Redesigning a minibinder for a Paragonimus dynein light chain

The target was a dynein light chain from Paragonimus.

Target sequence: MVTVDIRHTEMEDEMKTAAVDAATHASENFTTEKEMAAYIKSQFDKKFKPVWHCVAGRDFGSYVTHHGGHIIYFYIDDRAFLLFKTG

Starting binder sequence: SNSNEETYRTKDGYLAIAYLKDGGKALVIRIYNKKGKLVFESEKKNDKTTYSIMLISEDKKRIYFTLQVRGIDDPDDEYLKILYVKKKDLQ

Modelled complex:
């Protein structure tokens, strides 16, 4: 069983669902967090208006400025994902 | 809807059930196959949070359980939790 905890988001349901789907795919198909983050960013740049940034990892803090409505912070199991848009 | 219990039958014949225990502090998930056999069971309990069951859903590969979680000691501490089980891992 896989657990997804959406801790903070300003996204609407379509974009939120896309973020979870991209990170789920990344977690299943890549072993490094850099590869996961790169995949998620790439998917969002393709599906939505660029520019997106993604951080994947454990035990990190973050403080970012983002385009309004375009941020999500969530966990898949014990791995955190931060995805946000600038520009 | 009934916030203490939800059921869902998938297109491919699984029966998914979620229910709450201990005043919402414990969540039980069960999945039965089309023959009525229990093929998945999990219990999650946390003395610091309560669950609310929002919906059970599916896609081709997965069964999803969408929950609201709320902190008992901090009612502003709430978030969305999604649990999923891969159908390929079920009998």
């Amino acid at each position: 069983m896989v657990t997804v905890d959406i801790r903070h988001t300003e996204m609407e349901d379509e974009m939120k669902t896309a973020a979870v789907d991209a990170a789920t795919h990344a977690s299943e198909n890549f072993t490094t967090e850099k590869e996961m983050a790169a995949y998620i960013k790439s998917q969002f740049d393709k599906k939505f208006k660029p520019v997106w940034h993604c951080v994947a990892g454990r035990d990190f803090g973050s403080y970012v400025t983002h385009h309004g409505g375009h941020i999500i912070y969530f966990y898949i199991d014990d791995r955190a994902f931060l995805l946000f848009k600038t520009g | 809807s009934n916030s203490n219990e939800e059921t869902y039958r998938t297109k491919d014949g699984y029966l998914a059930i979620a229910y709450l225990k201990d005043g919402g502090k414990a969540l039980v998930i069960r999945i039965y196959n089309k023959k009525g056999k229990l093929v998945f069971e999990s219990e999650k309990k946390n003395d610091k949070t309560t669950y609310s069951i929002m919906l059970i859903s599916e896609d081709k590969k997965r069964i999803y359980f969408t929950l609201q979680v709320r902190g008992i000691d901090d009612p502003d501490d709430e978030y969305l939790k999604i649990l999923y089980v891969k159908k390929k891992d079920l009998q």

All structures and binding effects described here were predicted by computer, and none should be taken as an experimental result.

Trial 1. The starting binder, serving as the working design, received Y79V and L80M. Both positions lay on its seventh strand, where Y79 rested against target D5 and R7, and L80 touched target I6 and shared a backbone hydrogen bond with it. With these changes applied, predicted binding went down. The variant could not be placed reliably on the target. Valine may have been too short to replace the tyrosine ring, but the methionine could also have been responsible. Neither change was kept.

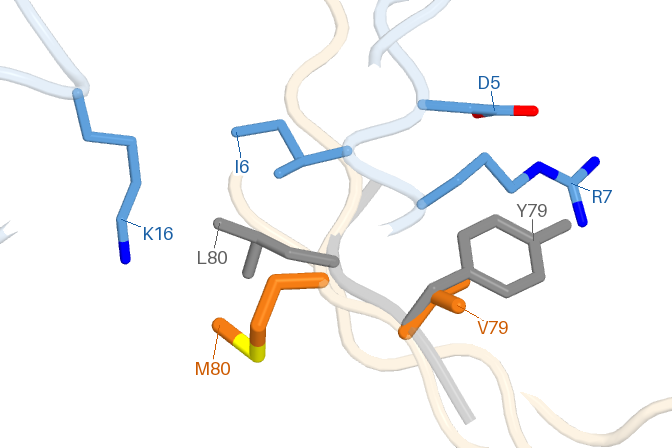
Binder changes L80M and Y79V, laid onto the earlier design's pose near target D5, I6, R7 and K16, with old side chains in gray, new ones in orange and target residues in blue. Only one of the repeated predictions is pictured each time, with dashes for its possible hydrogen bonds; only those that persist from model to model count as bonds in the text.

Trial 2. Farther along that strand came I82V and Y84W. Binder I82 made a backbone hydrogen bond with target V4, while Y84 made one with target V2 and also lay against V2 and the helix residue T24. When both changes were made, the modelled interaction weakened. No dependable bound structure emerged. Tryptophan might have crowded the space between the target's strand and helix, though its effect could not be separated from that of the valine. The working design stayed as it was.

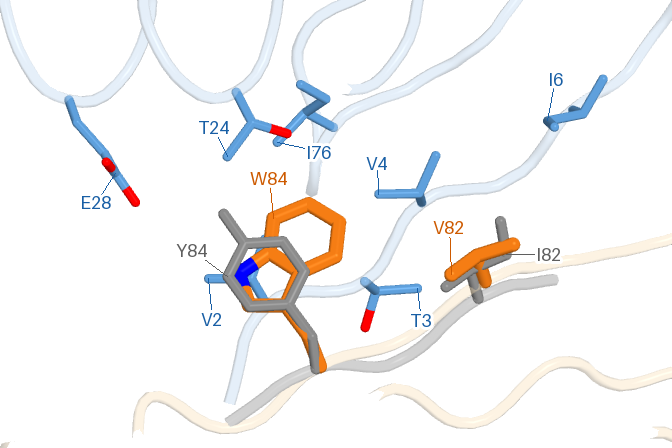
Binder changes Y84W and I82V, laid onto the earlier design's pose near target V2, V4, I6, T24 and E28.

Trial 3. Y84L, made alone, replaced the binder tyrosine that touched target V2 and T24. From what the model said, this change likely enhanced binding. Leucine retained the backbone hydrogen bond and the nonpolar contact with V2 but no longer reached T24, and binder K44 drew back from target M1. Those losses do not explain a gain, although a compact, nonpolar side chain may simply have fitted more comfortably beside the target's valine. Y84L entered the working design.

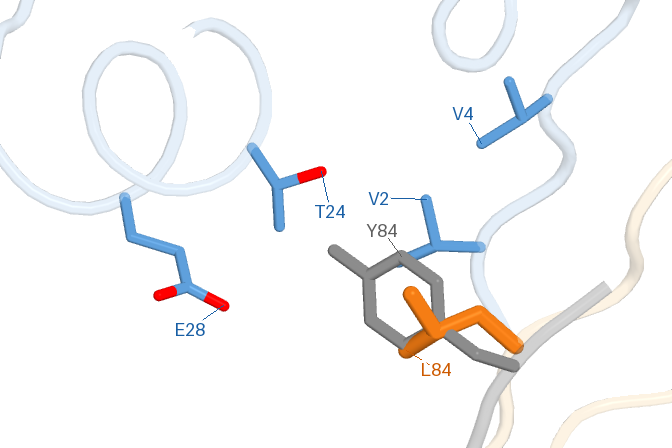
Binder change Y84L beside target V2, V4, T24 and E28.

Trial 4. Consider K44N together with V85A. K44, on the binder's fourth strand, only grazed target M1 and T3, whereas V85, on the seventh, sat against M1. Relative to the working design, predicted affinity was lowered. The variant's position on the target became uncertain. Trimming valine to alanine plausibly removed some nonpolar cover from the methionine, but the asparagine may have contributed too. Both changes were dropped.

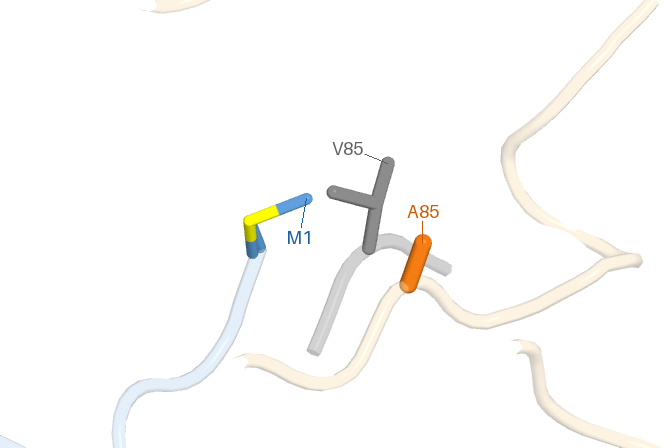
Binder change V85A beside target M1.

Trial 5. L80H and I82Y put rings at the binder positions whose backbones bonded to target I6 and V4, the first of which also touched I6 through its leucine. With this pair in place, computed binding went down. The backbone bonds survived, and Y82 gained contact with V4 and I6, but H80 lost the leucine's snug fit against I6. The tyrosine's added contact was evidently not enough to improve the pair, though either change could have carried the cost. The pair was set aside.

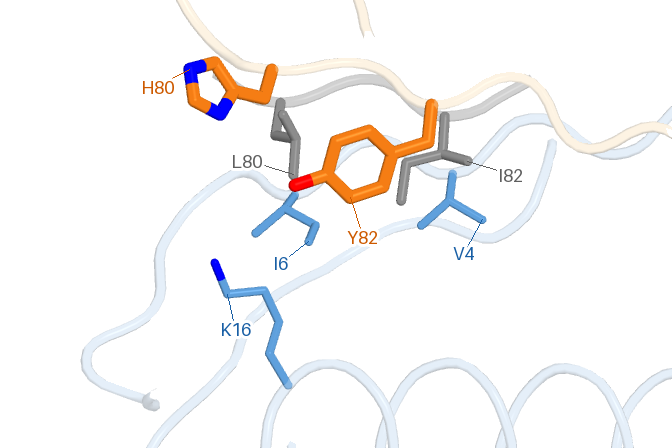
Binder changes I82Y and L80H near target V4, I6 and K16.

Trial 6. Y79V was next combined with K81Q. Binder Y79 lay over target D5 and R7, and K81 ran alongside target T3 and D5, forming a salt bridge with the aspartate. When these changes were applied, predicted binding weakened sharply. The model found no convincing way to seat the binder. Glutamine has no positive charge and valine has far less surface than tyrosine, so the pair probably stripped support from around D5. The working design was unchanged.

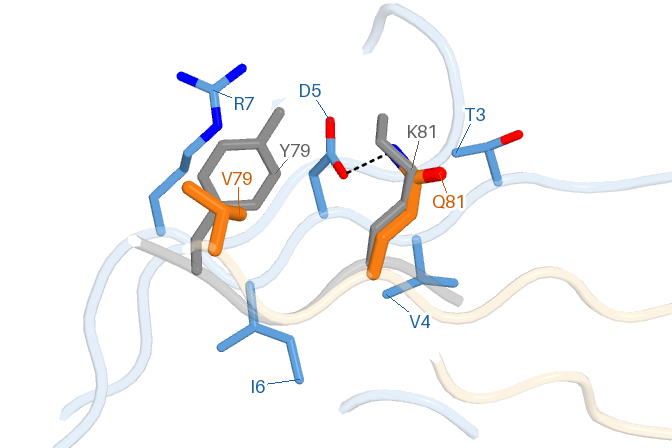
Binder changes K81Q and Y79V near target T3, V4, D5, I6 and R7.

Trial 7. Y79G removed the binder side chain that met target D5 and R7, while L83Y enlarged the one resting on target M1 and T3. According to the model, the combination likely diminished binding by a wide margin. The bound arrangement was left in doubt. Glycine offers no side chain and tends to loosen a strand, and tyrosine may have fitted poorly in the leucine's place. Either could account for the loss, and neither was carried forward.

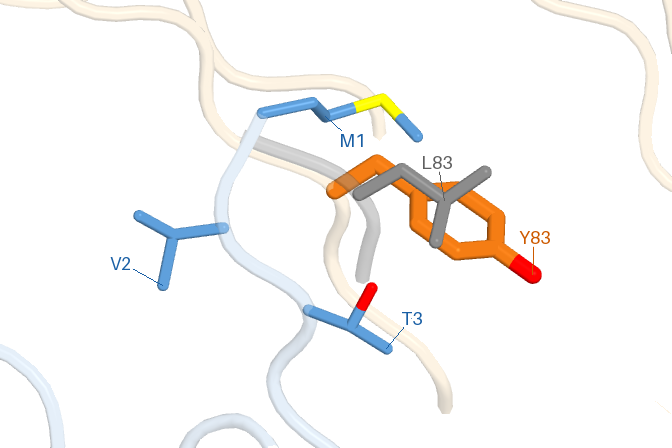
Binder change L83Y near target M1, V2 and T3.

Trial 8. Consider L80A, which cut the binder leucine beside target I6 down to a methyl group. Predicted affinity fell far below that of the working design. There was no trustworthy complex to inspect. Alanine can make the same backbone hydrogen bonds as leucine, so this lone change suggested that the side chain itself mattered, probably because it was long enough to reach I6. Leucine was retained.

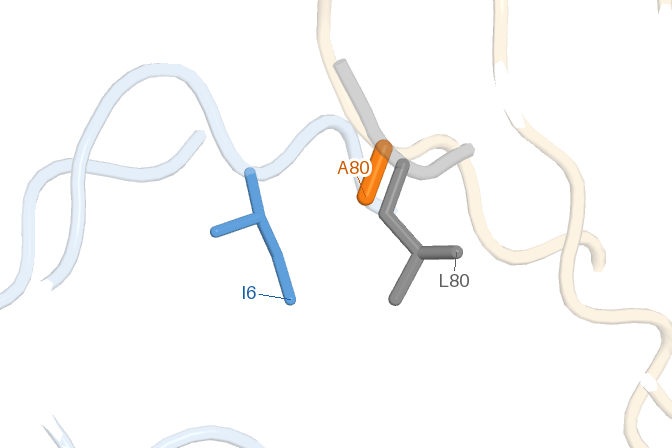
Binder change L80A beside target I6.

Trial 9. L80Y exchanged the same binder leucine, still in contact with target I6, for a large aromatic residue. With tyrosine there, predicted binding went down. The backbone hydrogen bond to I6 remained, but the side-chain contact disappeared, just as it had with histidine. Size alone was apparently no help, perhaps because a rigid ring could not turn to lie against the isoleucine. The change was discarded.

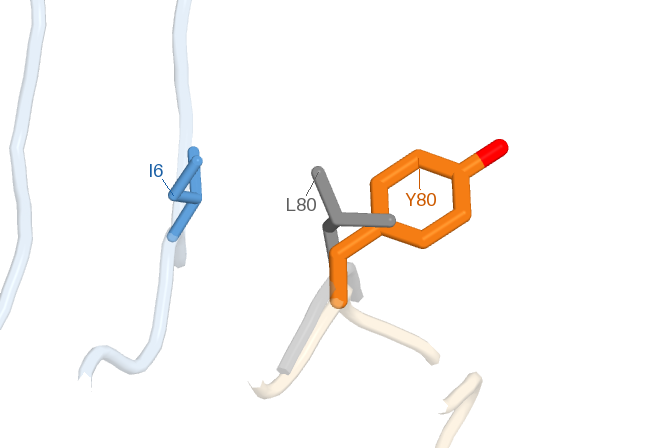
Binder change L80Y beside target I6.

Trial 10. K81L replaced the binder lysine that touched target T3 and paired with target D5. When it was applied, the modelled interaction weakened greatly. The binder no longer settled into a credible position. Leucine could supply nonpolar surface but had no charge to offer the aspartate. Together with the earlier variant containing glutamine, this pointed to a need for a long, positive side chain here. The working design kept K81.

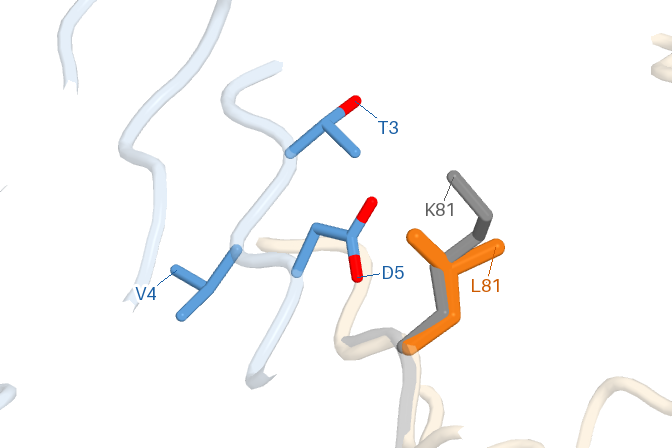
Binder change K81L near target T3, V4 and D5.

Trial 11. S42D introduced a negative charge on the binder's fourth strand, where serine touched target M1. From what the model said, it likely had little effect on binding. Aspartate touched M1 as well and formed no new salt bridge. The position seemed to accept either small polar residue without drawing any benefit from the charge, and serine stayed.

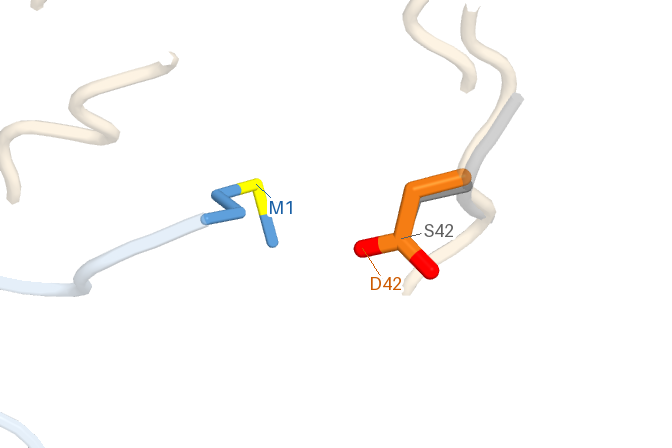
Binder change S42D beside target M1.

Trial 12. Consider K44Y, at the nearby binder position that only brushed target M1 and T3. Compared with the working design, computed affinity was lowered. The tyrosine did settle against M1, but binder S42 lost its own contact with that residue. The ring may have displaced an existing interaction around the methionine instead of adding to it. The change was not adopted.

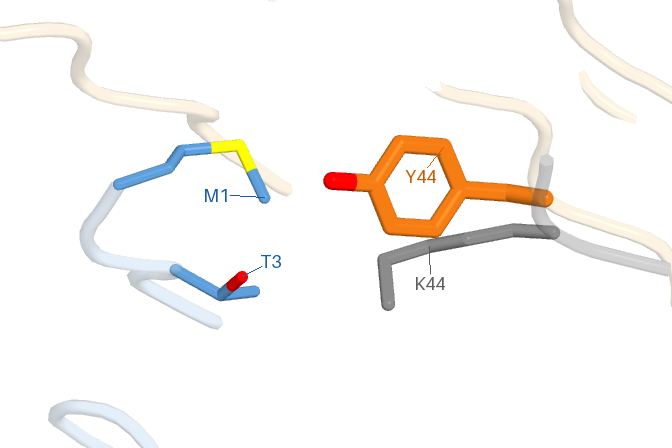
Binder change K44Y near target M1 and T3.

Trial 13. L83V and L84E altered neighboring binder leucines. L83 lay against target M1 and T3, and L84 touched target V2 and bonded to its backbone. With both changes applied, predicted binding dropped steeply. The model could not place this variant with any certainty. A charged glutamate beside a nonpolar valine was a plausible cause, although the shorter side chain at 83 may also have hurt. Both leucines remained.

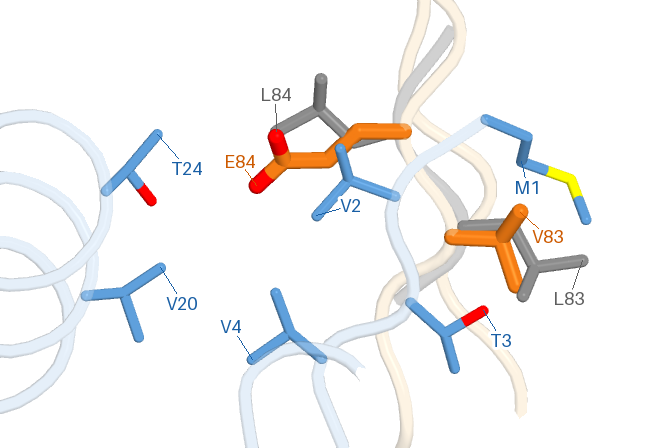
Binder changes L84E and L83V, laid onto the earlier design's pose near target M1, V2, T3, V4, V20 and T24.

Trial 14. L80E put an acidic residue in place of the binder leucine that touched target I6. When it was applied, predicted binding strengthened greatly. Glutamate preserved both the backbone hydrogen bond and the side-chain contact with I6, and added a salt bridge to K16 on the target's helix. Its flexible stem probably stood in for leucine while its charged tip reached the lysine. Alanine, histidine, tyrosine and methionine could not offer that combination. L80E joined Y84L in the working design.

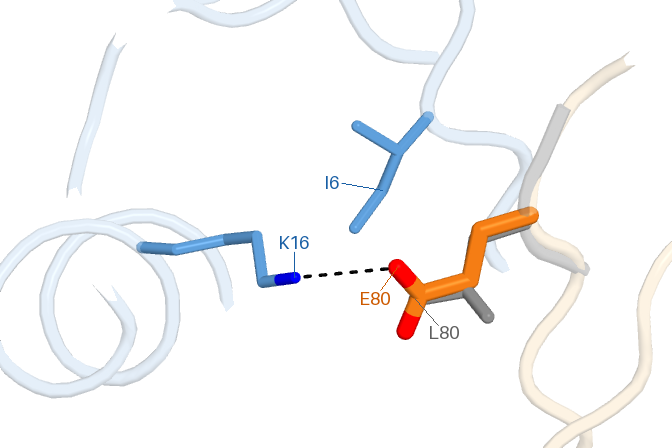
Binder change L80E near target I6 and K16.

Trial 15. L83I swapped the binder leucine lying against target M1 and T3 for its isomer. By the model's account, binding was likely about the same. Isoleucine still touched M1 but lost T3, and binder S42 and V85 also slipped away from M1. These individual contacts thus seemed dispensable with a similarly sized aliphatic residue at 83. With no clear gain, the working design kept leucine.

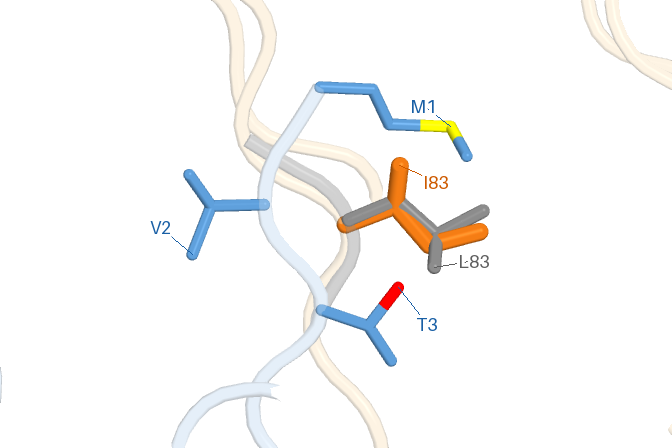
Binder change L83I near target M1, V2 and T3.

Trial 16. Consider L83F, an aromatic replacement for that same binder leucine next to target M1 and T3. Relative to the working design, predicted affinity was lowered. Phenylalanine kept both contacts, but things shifted elsewhere. Binder L84 lost a contact it had by then with target V4, binder R62 came against target T24, and binder D59 moved close to the similarly charged target D21. The ring may have nudged the binder into a less favorable position, and the change was left out.

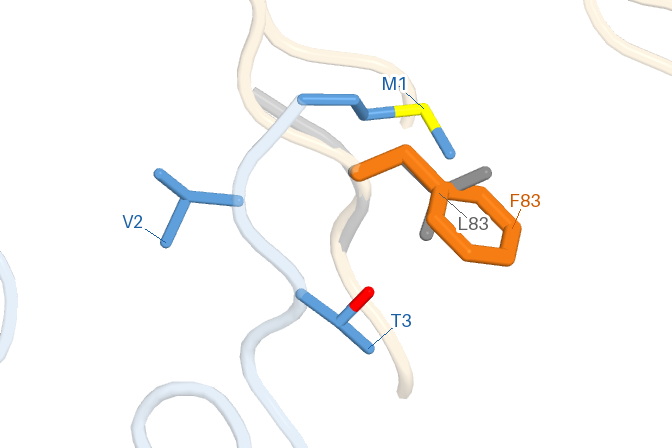
Binder change L83F near target M1, V2 and T3.

Trial 17. Y64A was paired with K81R. Y64, on the binder's sixth strand, made only glancing contact with target D21, while K81 touched target T3 and D5 and formed a salt bridge with the latter. With these changes applied, predicted binding went up. Arginine kept the T3 contact and the salt bridge, and A64 had no lasting contact with the target. Binder R62 gained a salt bridge with D21, while L84 lost its side-chain contact with target V2. Removing the tyrosine may have cleared a path for R62, or arginine may have suited D5 better, but neither change was tested alone. Both were kept.

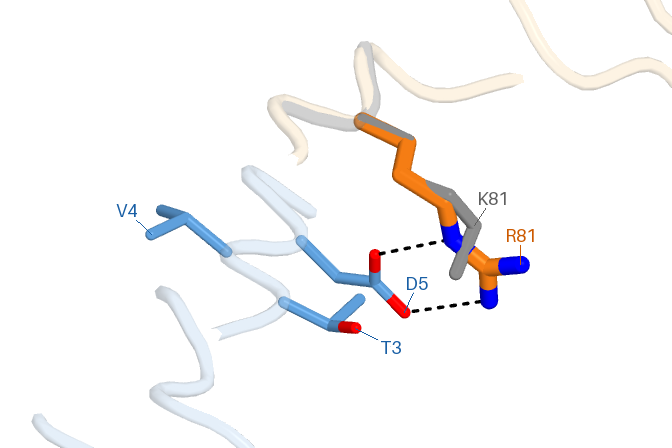
Binder change K81R near target T3, V4 and D5.

The best design overall carried Y64A, L80E, K81R and Y84L. It was predicted to bind far better than the starting design, and its interface was modelled with confidence.

Final binder sequence: SNSNEETYRTKDGYLAIAYLKDGGKALVIRIYNKKGKLVFESEKKNDKTTYSIMLISEDKKRIAFTLQVRGIDDPDDEYERILLVKKKDLQ

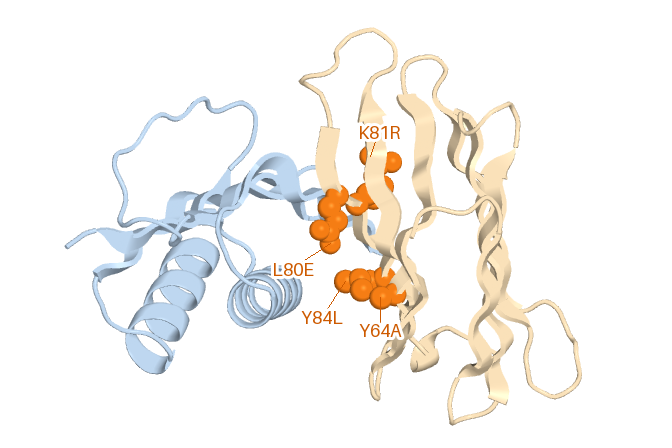
The whole final complex, with the target in pale blue, the binder in pale orange and the side chains that differ from the start as orange spheres.

For this target, the predictions favored a binder strand running alongside the target's first strand, with the backbones of binder positions 80, 82 and 84 hydrogen bonded to target I6, V4 and V2. Position 80 did best with glutamate, which could both touch target I6 and pair with target K16. Position 81 called for a long, positive side chain facing target D5. Medium-sized aliphatic residues suited the next stretch, with leucine or isoleucine at 83 near target M1, and leucine at 84 near target V2 and V4.

Around that core, the favored design had binder Y79 against target D5 and R7, binder F40, S42 and V85 around target M1, and salt bridges from binder R62 and K86 to target D21 and E28. The predictions argued against alanine or tyrosine at 80, an uncharged residue at 81, and aromatic rings at 44 or 83. Shrinking Y79 or V85, altering I82, and placing tryptophan or glutamate at 84 also looked unfavorable, though those changes were only ever tried in pairs.